The site on ClpS, the ATP-dependent Clp protease adapter protein from Nitrospirota, poses a mixed chemical problem. Its helices expose methionine, valine and leucine among acidic, basic and histidine side chains, so a binder has to cover greasy surface while accommodating polar neighbors. All binding effects described here come from structure prediction, as do the structures, and none is a laboratory measurement.

Target: MTPLLLPDTRIESREDSQIEQIPLYKIIFLNDDVTTMDFVVKILILVFKREKMTAVRLMLDVHHNGSAVVDVMPLEQAEFRQQQTHSMARKAGYPLRCIIEPA

Starting nanobody: EVQLVESGGGLVQAGGSLRLSCVASGINVGHNVLAWYRQPPGNERDWVATIFEDVTLYADSVKGRFTVSRDNAKNTLYLQMNSLEPEDTATYYCWDYRRKIWGQGTLVTVSS

Here is the predicted structure of the unmutated complex.
């Protein structure tokens, strides 16, 4: 056993492949009675980089179903976008929430 | 006071066309998110179409047959319905998302 300062690079468990399987997480927007539809669309475009037609469809899904999956990404990215979403919403005076679940 | 008044419903044979109107007062149709819903006899209201700025979205069951449009000068939302089927039989309602206001509805009956 070689004492290395790079324990995350141990290859014996991935010897046949360098493809890392990164766990993905769903970002789910929750409907509320205060946040405007315009604001939800804005967040989906600015934070989640959605094209306008897709952002409007996702916003309607949130409205019609009470919630909707708006994106899927690795956990650290999901947490960053969640924090960015909540920060922007609270600054604008909205209670918009999104949650993260394993994909 | 915000009001939405639907009209243009009636009896039509399958394959026919109708244009529904929703005349608004108290709001500007060009600056609001508006929708068409329908309620088939004995069933819940179903979403039909939404207009959001320059974006229009349709339920799969009506895509390619129905078209939403606005006339800002008449403050009116339209639903053009083509290739009507008996399953399109319903009371059609105009909806304002922001104010959560329905119109009174207009009945469309499609006979085979």
């Amino acid at each position: 056993m070689t004492p290395l300062l790079l324990p995350d690079t141990r290859i014996e468990s991935r010897e046949d492949s360098q493809i890392e399987q990164i766990p993905l997480y769903k970002i789910i927007f929750l409907n509320d009675d205060v946040t405007t539809m315009d604001f939800v669309v804005k967040i989906l475009i600015l934070v989640f980089k959605r094209e306008k037609m897709t952002a409007v469809r996702l916003m309607l899904d949130v409205h019609h179903n009470g919630s909707a999956v708006v994106d899927v990404m690795p956990l650290e990215q999901a947490e960053f976008r969640q924090q960015q979403t909540h920060s922007m919403a609270r600054k604008a005076g909205y209670p918009l929430r999104c949650i993260i679940e394993p994909a | 006071e915000v009001q939405l008044v639907e009209s243009g419903g009636g009896l039509v044979q399958a394959g026919g066309s109708l244009r529904l109107s929703c005349v608004a007062s108290g709001i500007n149709v060009g600056h609001n998110v508006l929708a068409w819903y329908r309620q088939p006899p004995g069933n819940e209201r179903d979403w039909v179409a939404t207009i959001f700025e320059d974006v229009t979205l349709y339920a799969d069951s009506v895509k390619g047959r129905f078209t939403v449009s606005r006339d800002n000068a008449k403050n009116t939302l339209y639903l053009q319905m083509n290739s009507l089927e008996p399953e399109d039989t319903a009371t059609y309602y105009c909806w304002d998302y922001r104010r959560k206001i329905w119109g009174q509805g207009t009945l469309v009956t499609v006979s085979s």

Numbering runs sequentially along each chain, not by an antibody scheme. Edits are always in the binder, and the parent sequence is the best design so far.

## Candidate 1: F52Y+L57Y

In CDR2, Phe52 touches target Met37, Asp38, Val41, Val56 and Met59, while Leu57 covers target Val56, Arg57 and Leu60. The modeled pair appears to impair binding severely. The tyrosines hydrogen-bond to target Asp38 and Asp61, respectively, but the pose shifts. Binder Tyr37 loses its hydrogen bond to target His64, and binder Asp54 its salt bridge to target Lys52. The new bonds may not repay that rearrangement.

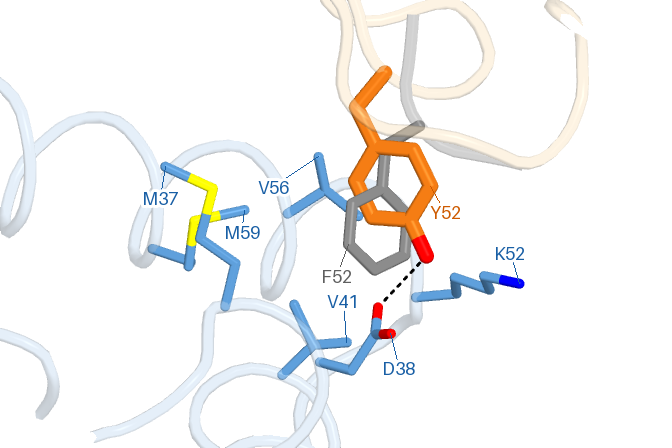
F52Y near target Met37, Asp38, Val41 and Val56, with the old side chain gray, the new one orange and target residues blue. Dashes in these pictures mark polar contacts in a single prediction; the description keeps to bonds found in a majority of the models.

## Candidate 2: T50M

Thr50 in CDR2 rests against target Leu60. The variant is predicted to perform far worse than the parent sequence. No reliable pose emerges, possibly because methionine is too long for the space threonine fills.

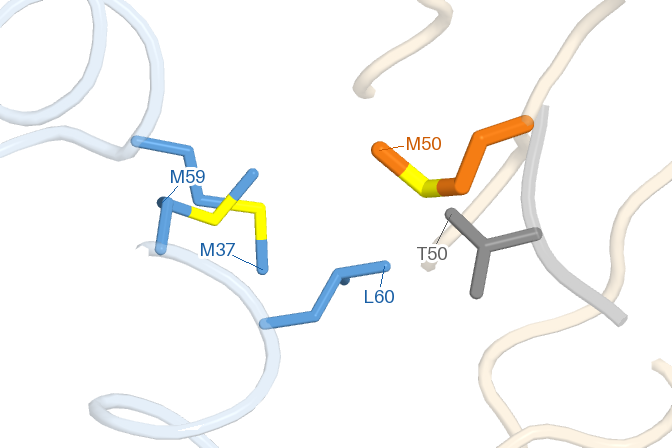
T50M with target Met37, Met59 and Leu60.

## Candidate 3: T50Y+L57I

Binder Thr50 and Leu57 both touch target Leu60, with Leu57 also reaching target Val56 and Arg57. The computed outcome is a greatly destabilized complex, with no dependable geometry. Bulk at 50 may again be the trouble, though isoleucine's different branching could contribute.

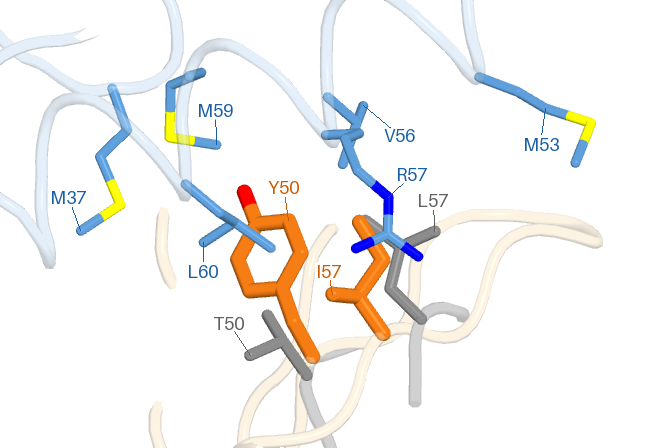
T50Y+L57I with target Val56, Arg57 and Leu60.

## Candidate 4: V55Y

Val55 in CDR2 lies against target Lys52 and Val56. With tyrosine here, the predicted interaction is much weaker. The model cannot place the binder with confidence, suggesting that a ring is too large for this spot.

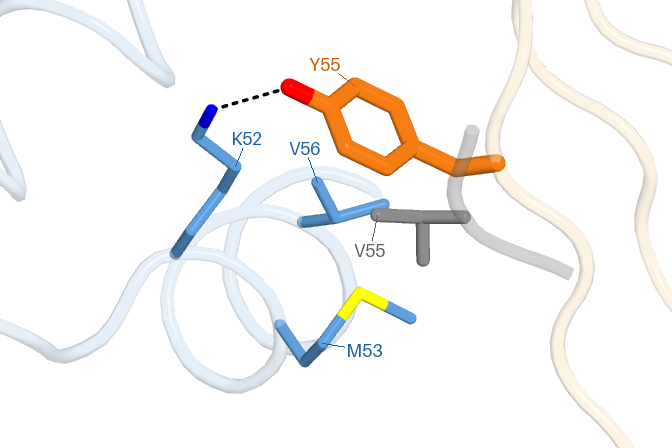
V55Y with target Lys52, Met53 and Val56.

## Candidate 5: V55T+Y58R

Val55 touches target Lys52 and Val56, while Tyr58, also in CDR2, has no lasting target contact. Together, the edits appear in the model to impair binding badly, leaving the pose uncertain. Threonine resembles valine in size, so its polarity may matter, but the arginine could equally be responsible.

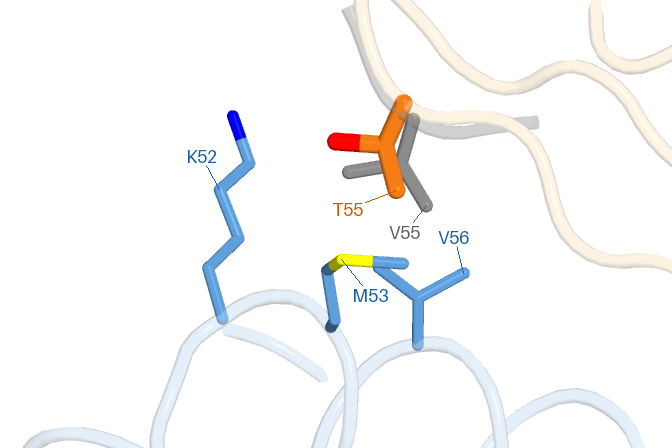
V55T with target Lys52, Met53 and Val56.

## Candidate 6: F52Y+T56I

Phe52 meets target Met37, Asp38, Val41, Val56 and Met59, whereas Thr56 in CDR2 has no regular partner on the target. This variant is predicted to outperform the parent sequence and replaces it.

Binder Tyr52 hydrogen-bonds to target Asp38 and touches target Val41, Lys52, Val56 and Met59. Binder Ile56 stays out of contact, and binder Lys100 loses its salt bridge to target Asp33. A ring tipped with a hydroxyl plausibly suits a greasy patch edged by an acid, although neither edit is tested alone. F52Y also appears in candidate 1, which makes L57Y the likelier problem there.

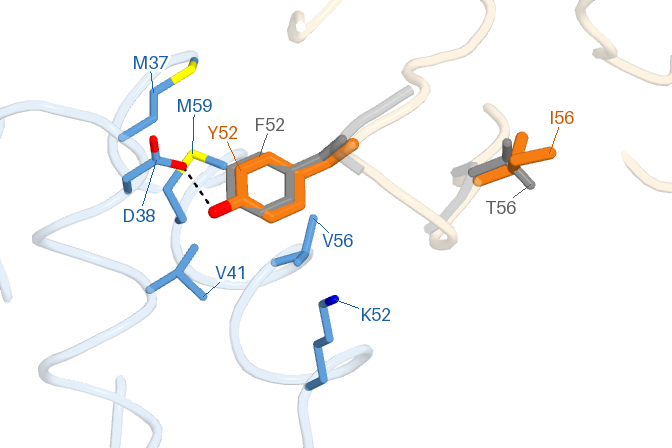
F52Y+T56I with target Asp38, Val41, Lys52, Val56 and Met59.

## Candidate 7: V33F

Val33 in CDR1 touches target Met37. The edit leaves the complex about as stable in the prediction and is not kept. Phe33 reaches target Met37 and Met59, and binder Arg98 gains a salt bridge to target Asp38. However, binder Tyr52 lets go of target Met59, and binder Tyr97 of target His63, so gains and losses may cancel.

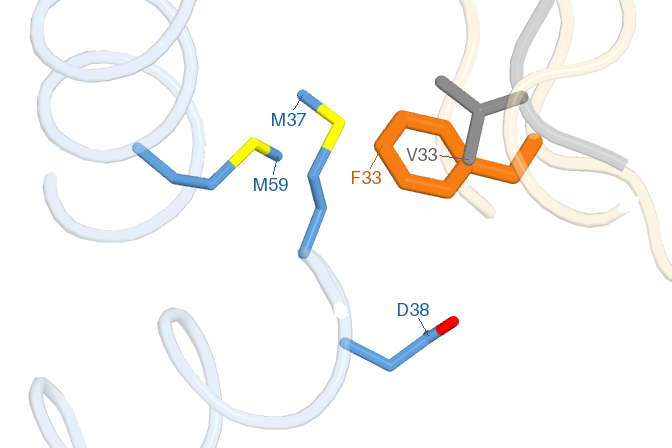
V33F with target Met37, Asp38 and Met59.

## Candidate 8: Y52D

Binder Tyr52 hydrogen-bonds to target Asp38 and covers the patch around target Val41 and Val56. With aspartate, the modeled interaction is drastically weakened and no convincing pose remains. The likely cost is twofold: lost nonpolar coverage and a negative charge near target Asp38.

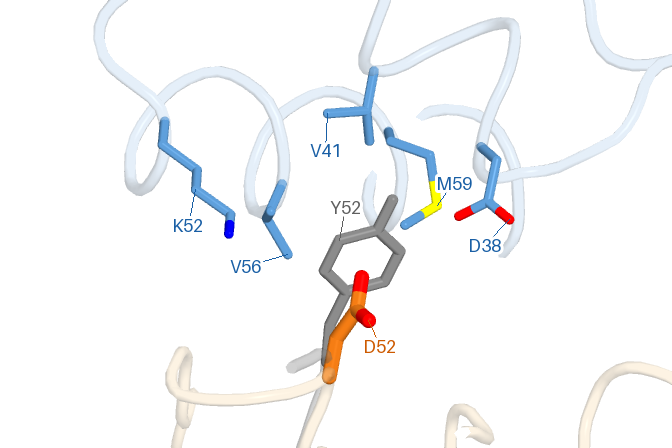
Y52D laid onto the earlier design's pose, with target Asp38, Val41 and Val56.

## Candidate 9: Y97F

Tyr97 in CDR3 contacts target Met37, Leu60 and His63. Removing its hydroxyl appears, in the model, to impair binding. Phe97 keeps the same partners, and binder Trp47 even gains contact with target Leu60, so the contacts do not explain the decline.

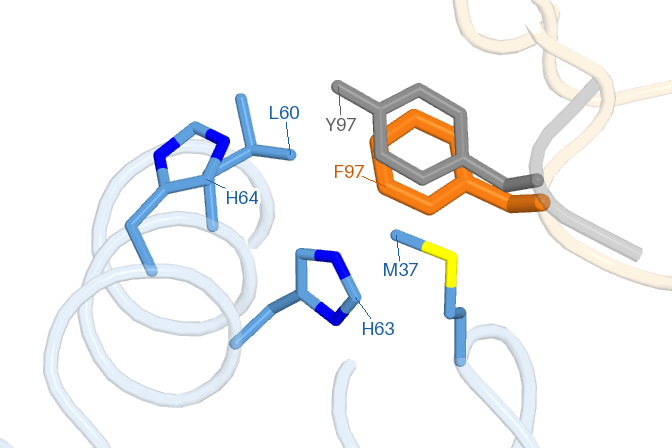
Y97F with target Met37, Leu60, His63 and His64.

## Candidate 10: L57W+Y97F

Binder Leu57 covers target Val56, Arg57 and Leu60, and binder Tyr97 meets target Met37, Leu60 and His63. The variant is expected to perform far worse than the parent sequence, and its placement is unresolved. Since Y97F alone costs less and keeps a pose, tryptophan's bulk probably adds to the damage.

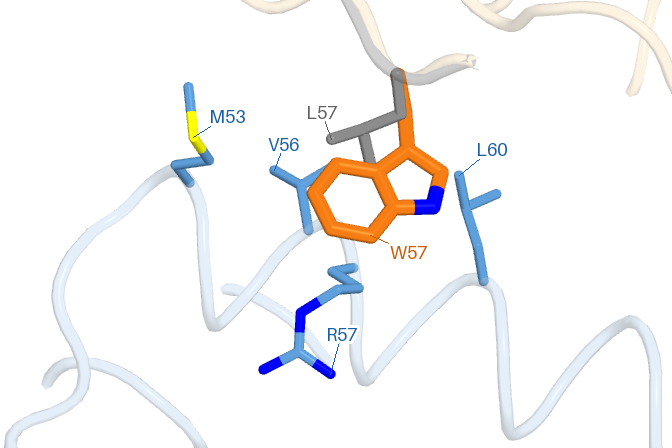
L57W laid onto the earlier design's pose, with target Met53, Val56, Arg57 and Leu60.

## Candidate 11: H31D+V33L

In CDR1, His31 has no persistent target contact and Val33 touches target Met37. The pair is computed to stabilize the complex, and both edits enter the parent sequence.

Asp31 stays off the target, while Leu33 keeps the Met37 contact. Binder Arg98 forms a salt bridge with target Asp38, binder Trp47 reaches target Leu60, and binder Leu57 reaches target Met53, though binder Tyr52 loses target Met59. Leucine may fit the methionine more snugly, but the edits cannot be separated. The same salt bridge arises in candidate 7 without a net gain, so it is probably not the whole explanation.

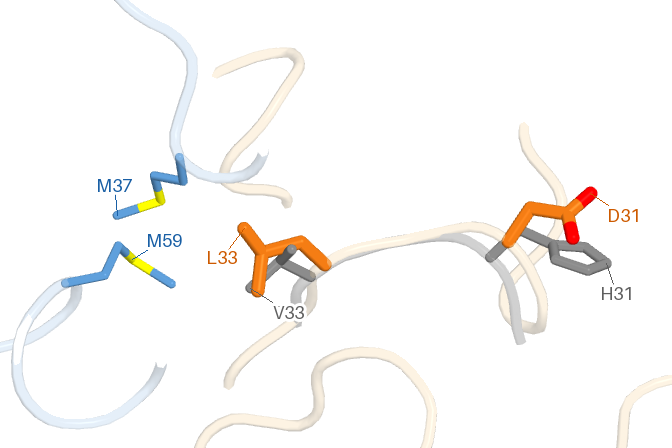
H31D+V33L with target Met37 and Met59.

## Candidate 12: T50Y+K100S

Thr50 sits against target Leu60, and Lys100 in CDR3 only grazes target Asp33. The predicted interaction is greatly weakened, with no trustworthy pose. Every larger residue tried at 50 ends this way, which points toward crowding, though K100S may share the blame.

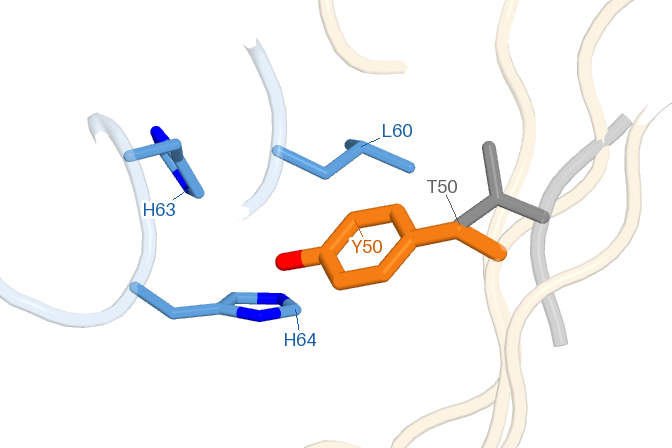
T50Y with target Leu60, His63 and His64.

## Candidate 13: N32G

Asn32 in CDR1 makes no sustained contact with the target. Glycine appears to enhance modeled binding and is carried forward. It makes no contact either, although binder Lys63 is no longer close to the like-charged target Arg57. That relief or extra backbone freedom might help, but no direct contact accounts for the gain.

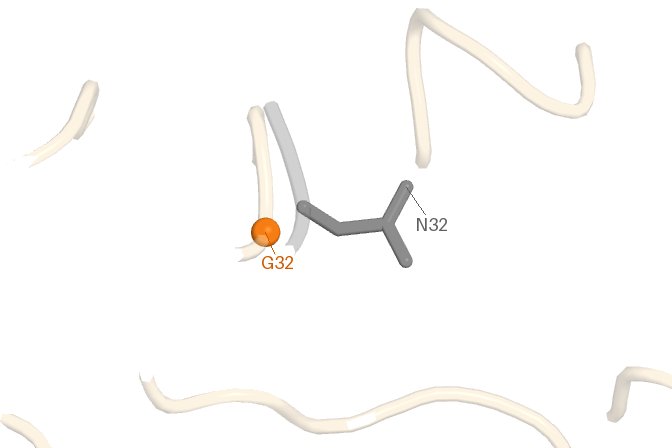
N32G, with no target residue close enough to be drawn.

## Candidate 14: L57R+R98H

Binder Leu57 covers target Val56, Arg57 and Leu60, while Arg98 in CDR3 forms a salt bridge with target Asp38. The variant is predicted to fall far below the parent sequence.

The new binder Arg57 gains a salt bridge to target Asp61, but leaves target Val56 and sits near the target's own Arg57. Binder His98 offers target Asp38 only a hydrogen bond. Binder Tyr37 loses its bond to target His64, which binds to binder Trp47 and Thr50 instead. Repulsion, lost packing and the lost charge pair at 98 could all contribute.

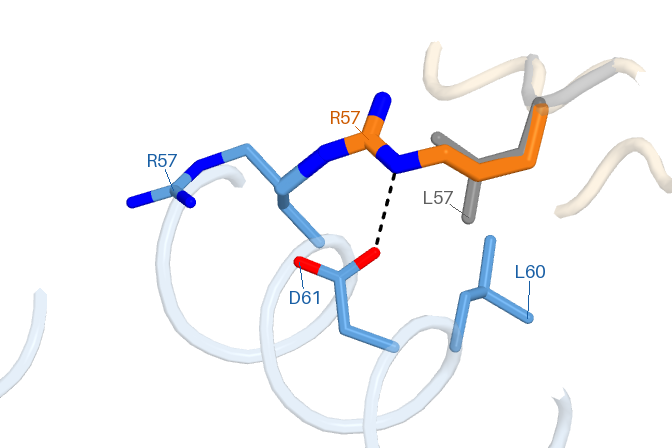
L57R with target Arg57, Leu60 and Asp61, the old binder laid onto the new pose.

## Candidate 15: K100N

Binder Lys100 just brushes target Asp33 in a loop. This edit destabilizes the computed complex. Asn100 has no consistent contact, so even a loose attraction between lysine and the acid may be useful.

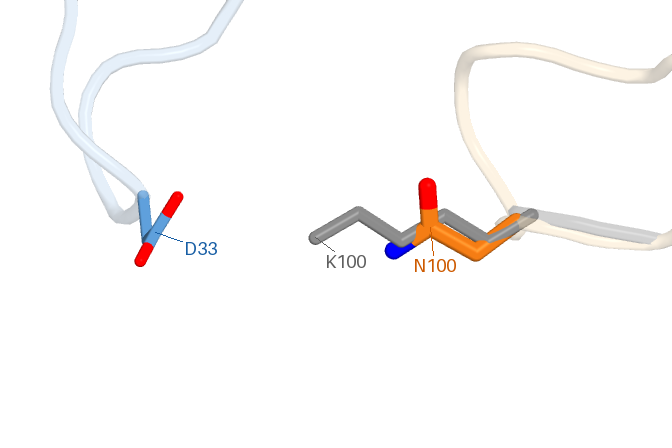
K100N with target Asp33.

## Candidate 16: Y52E+E53Y

Binder Tyr52 hydrogen-bonds to target Asp38 and touches target Val41 and Val56, while its CDR2 neighbor Glu53 forms a salt bridge with target Lys52. The predicted interaction is sharply weakened, and no pose is credible. As in candidate 8, an acid replaces the ring near target Asp38, and here a salt-bridge partner goes too. Either could be costly.

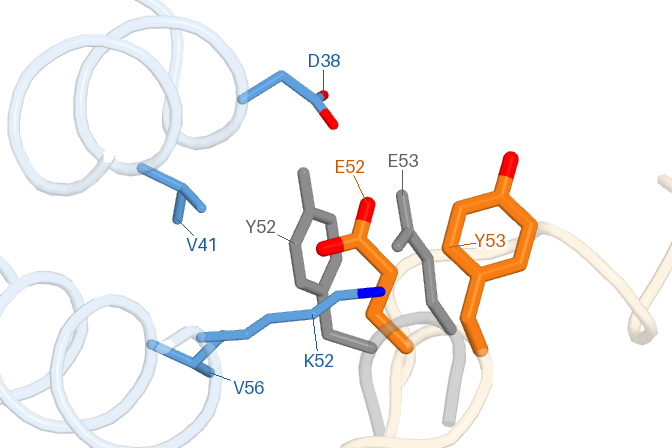
Y52E+E53Y laid onto the earlier design's pose, with target Asp38, Val41, Lys52 and Val56.

## What the target wants

The best design is candidate 13, carrying H31D+N32G+V33L+F52Y+T56I. It is predicted to bind far better than the starting nanobody, with a confidently modeled interface.

Final sequence: EVQLVESGGGLVQAGGSLRLSCVASGINVGDGLLAWYRQPPGNERDWVATIYEDVILYADSVKGRFTVSRDNAKNTLYLQMNSLEPEDTATYYCWDYRRKIWGQGTLVTVSS

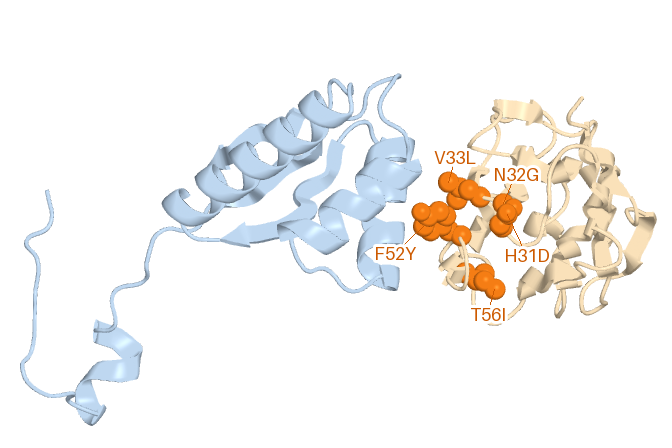
The final complex, with the target pale blue, the binder pale orange and side chains that differ from the start as orange spheres.

The predictions favor closely fitted coverage of the nonpolar helix surface. That means binder Leu33 on target Met37, a small Thr50 on target Leu60, and aliphatic Val55 and Leu57 around target Val56. They favor tyrosine at binder 52, spanning target Val41 and Val56 while bonding to Asp38, and at binder 97, against target Met37, Leu60 and His63.

Around that core, binder Glu53 and Asp54 pair with target Lys52, binder Arg98 pairs with target Asp38, and binder Lys100 is worth keeping near target Asp33. Framework Tyr37 and Trp47 engage target His64. Binder Asp31, Gly32 and Ile56 accompany predicted gains without steady target contacts.

The models disfavor larger side chains at binder 50 and 55 and acids at 52. Every candidate replacing Leu57 also fares much worse, though always with a second edit. New polar bonds to target Asp61 look like a poor trade when they come with disruption of the existing fit.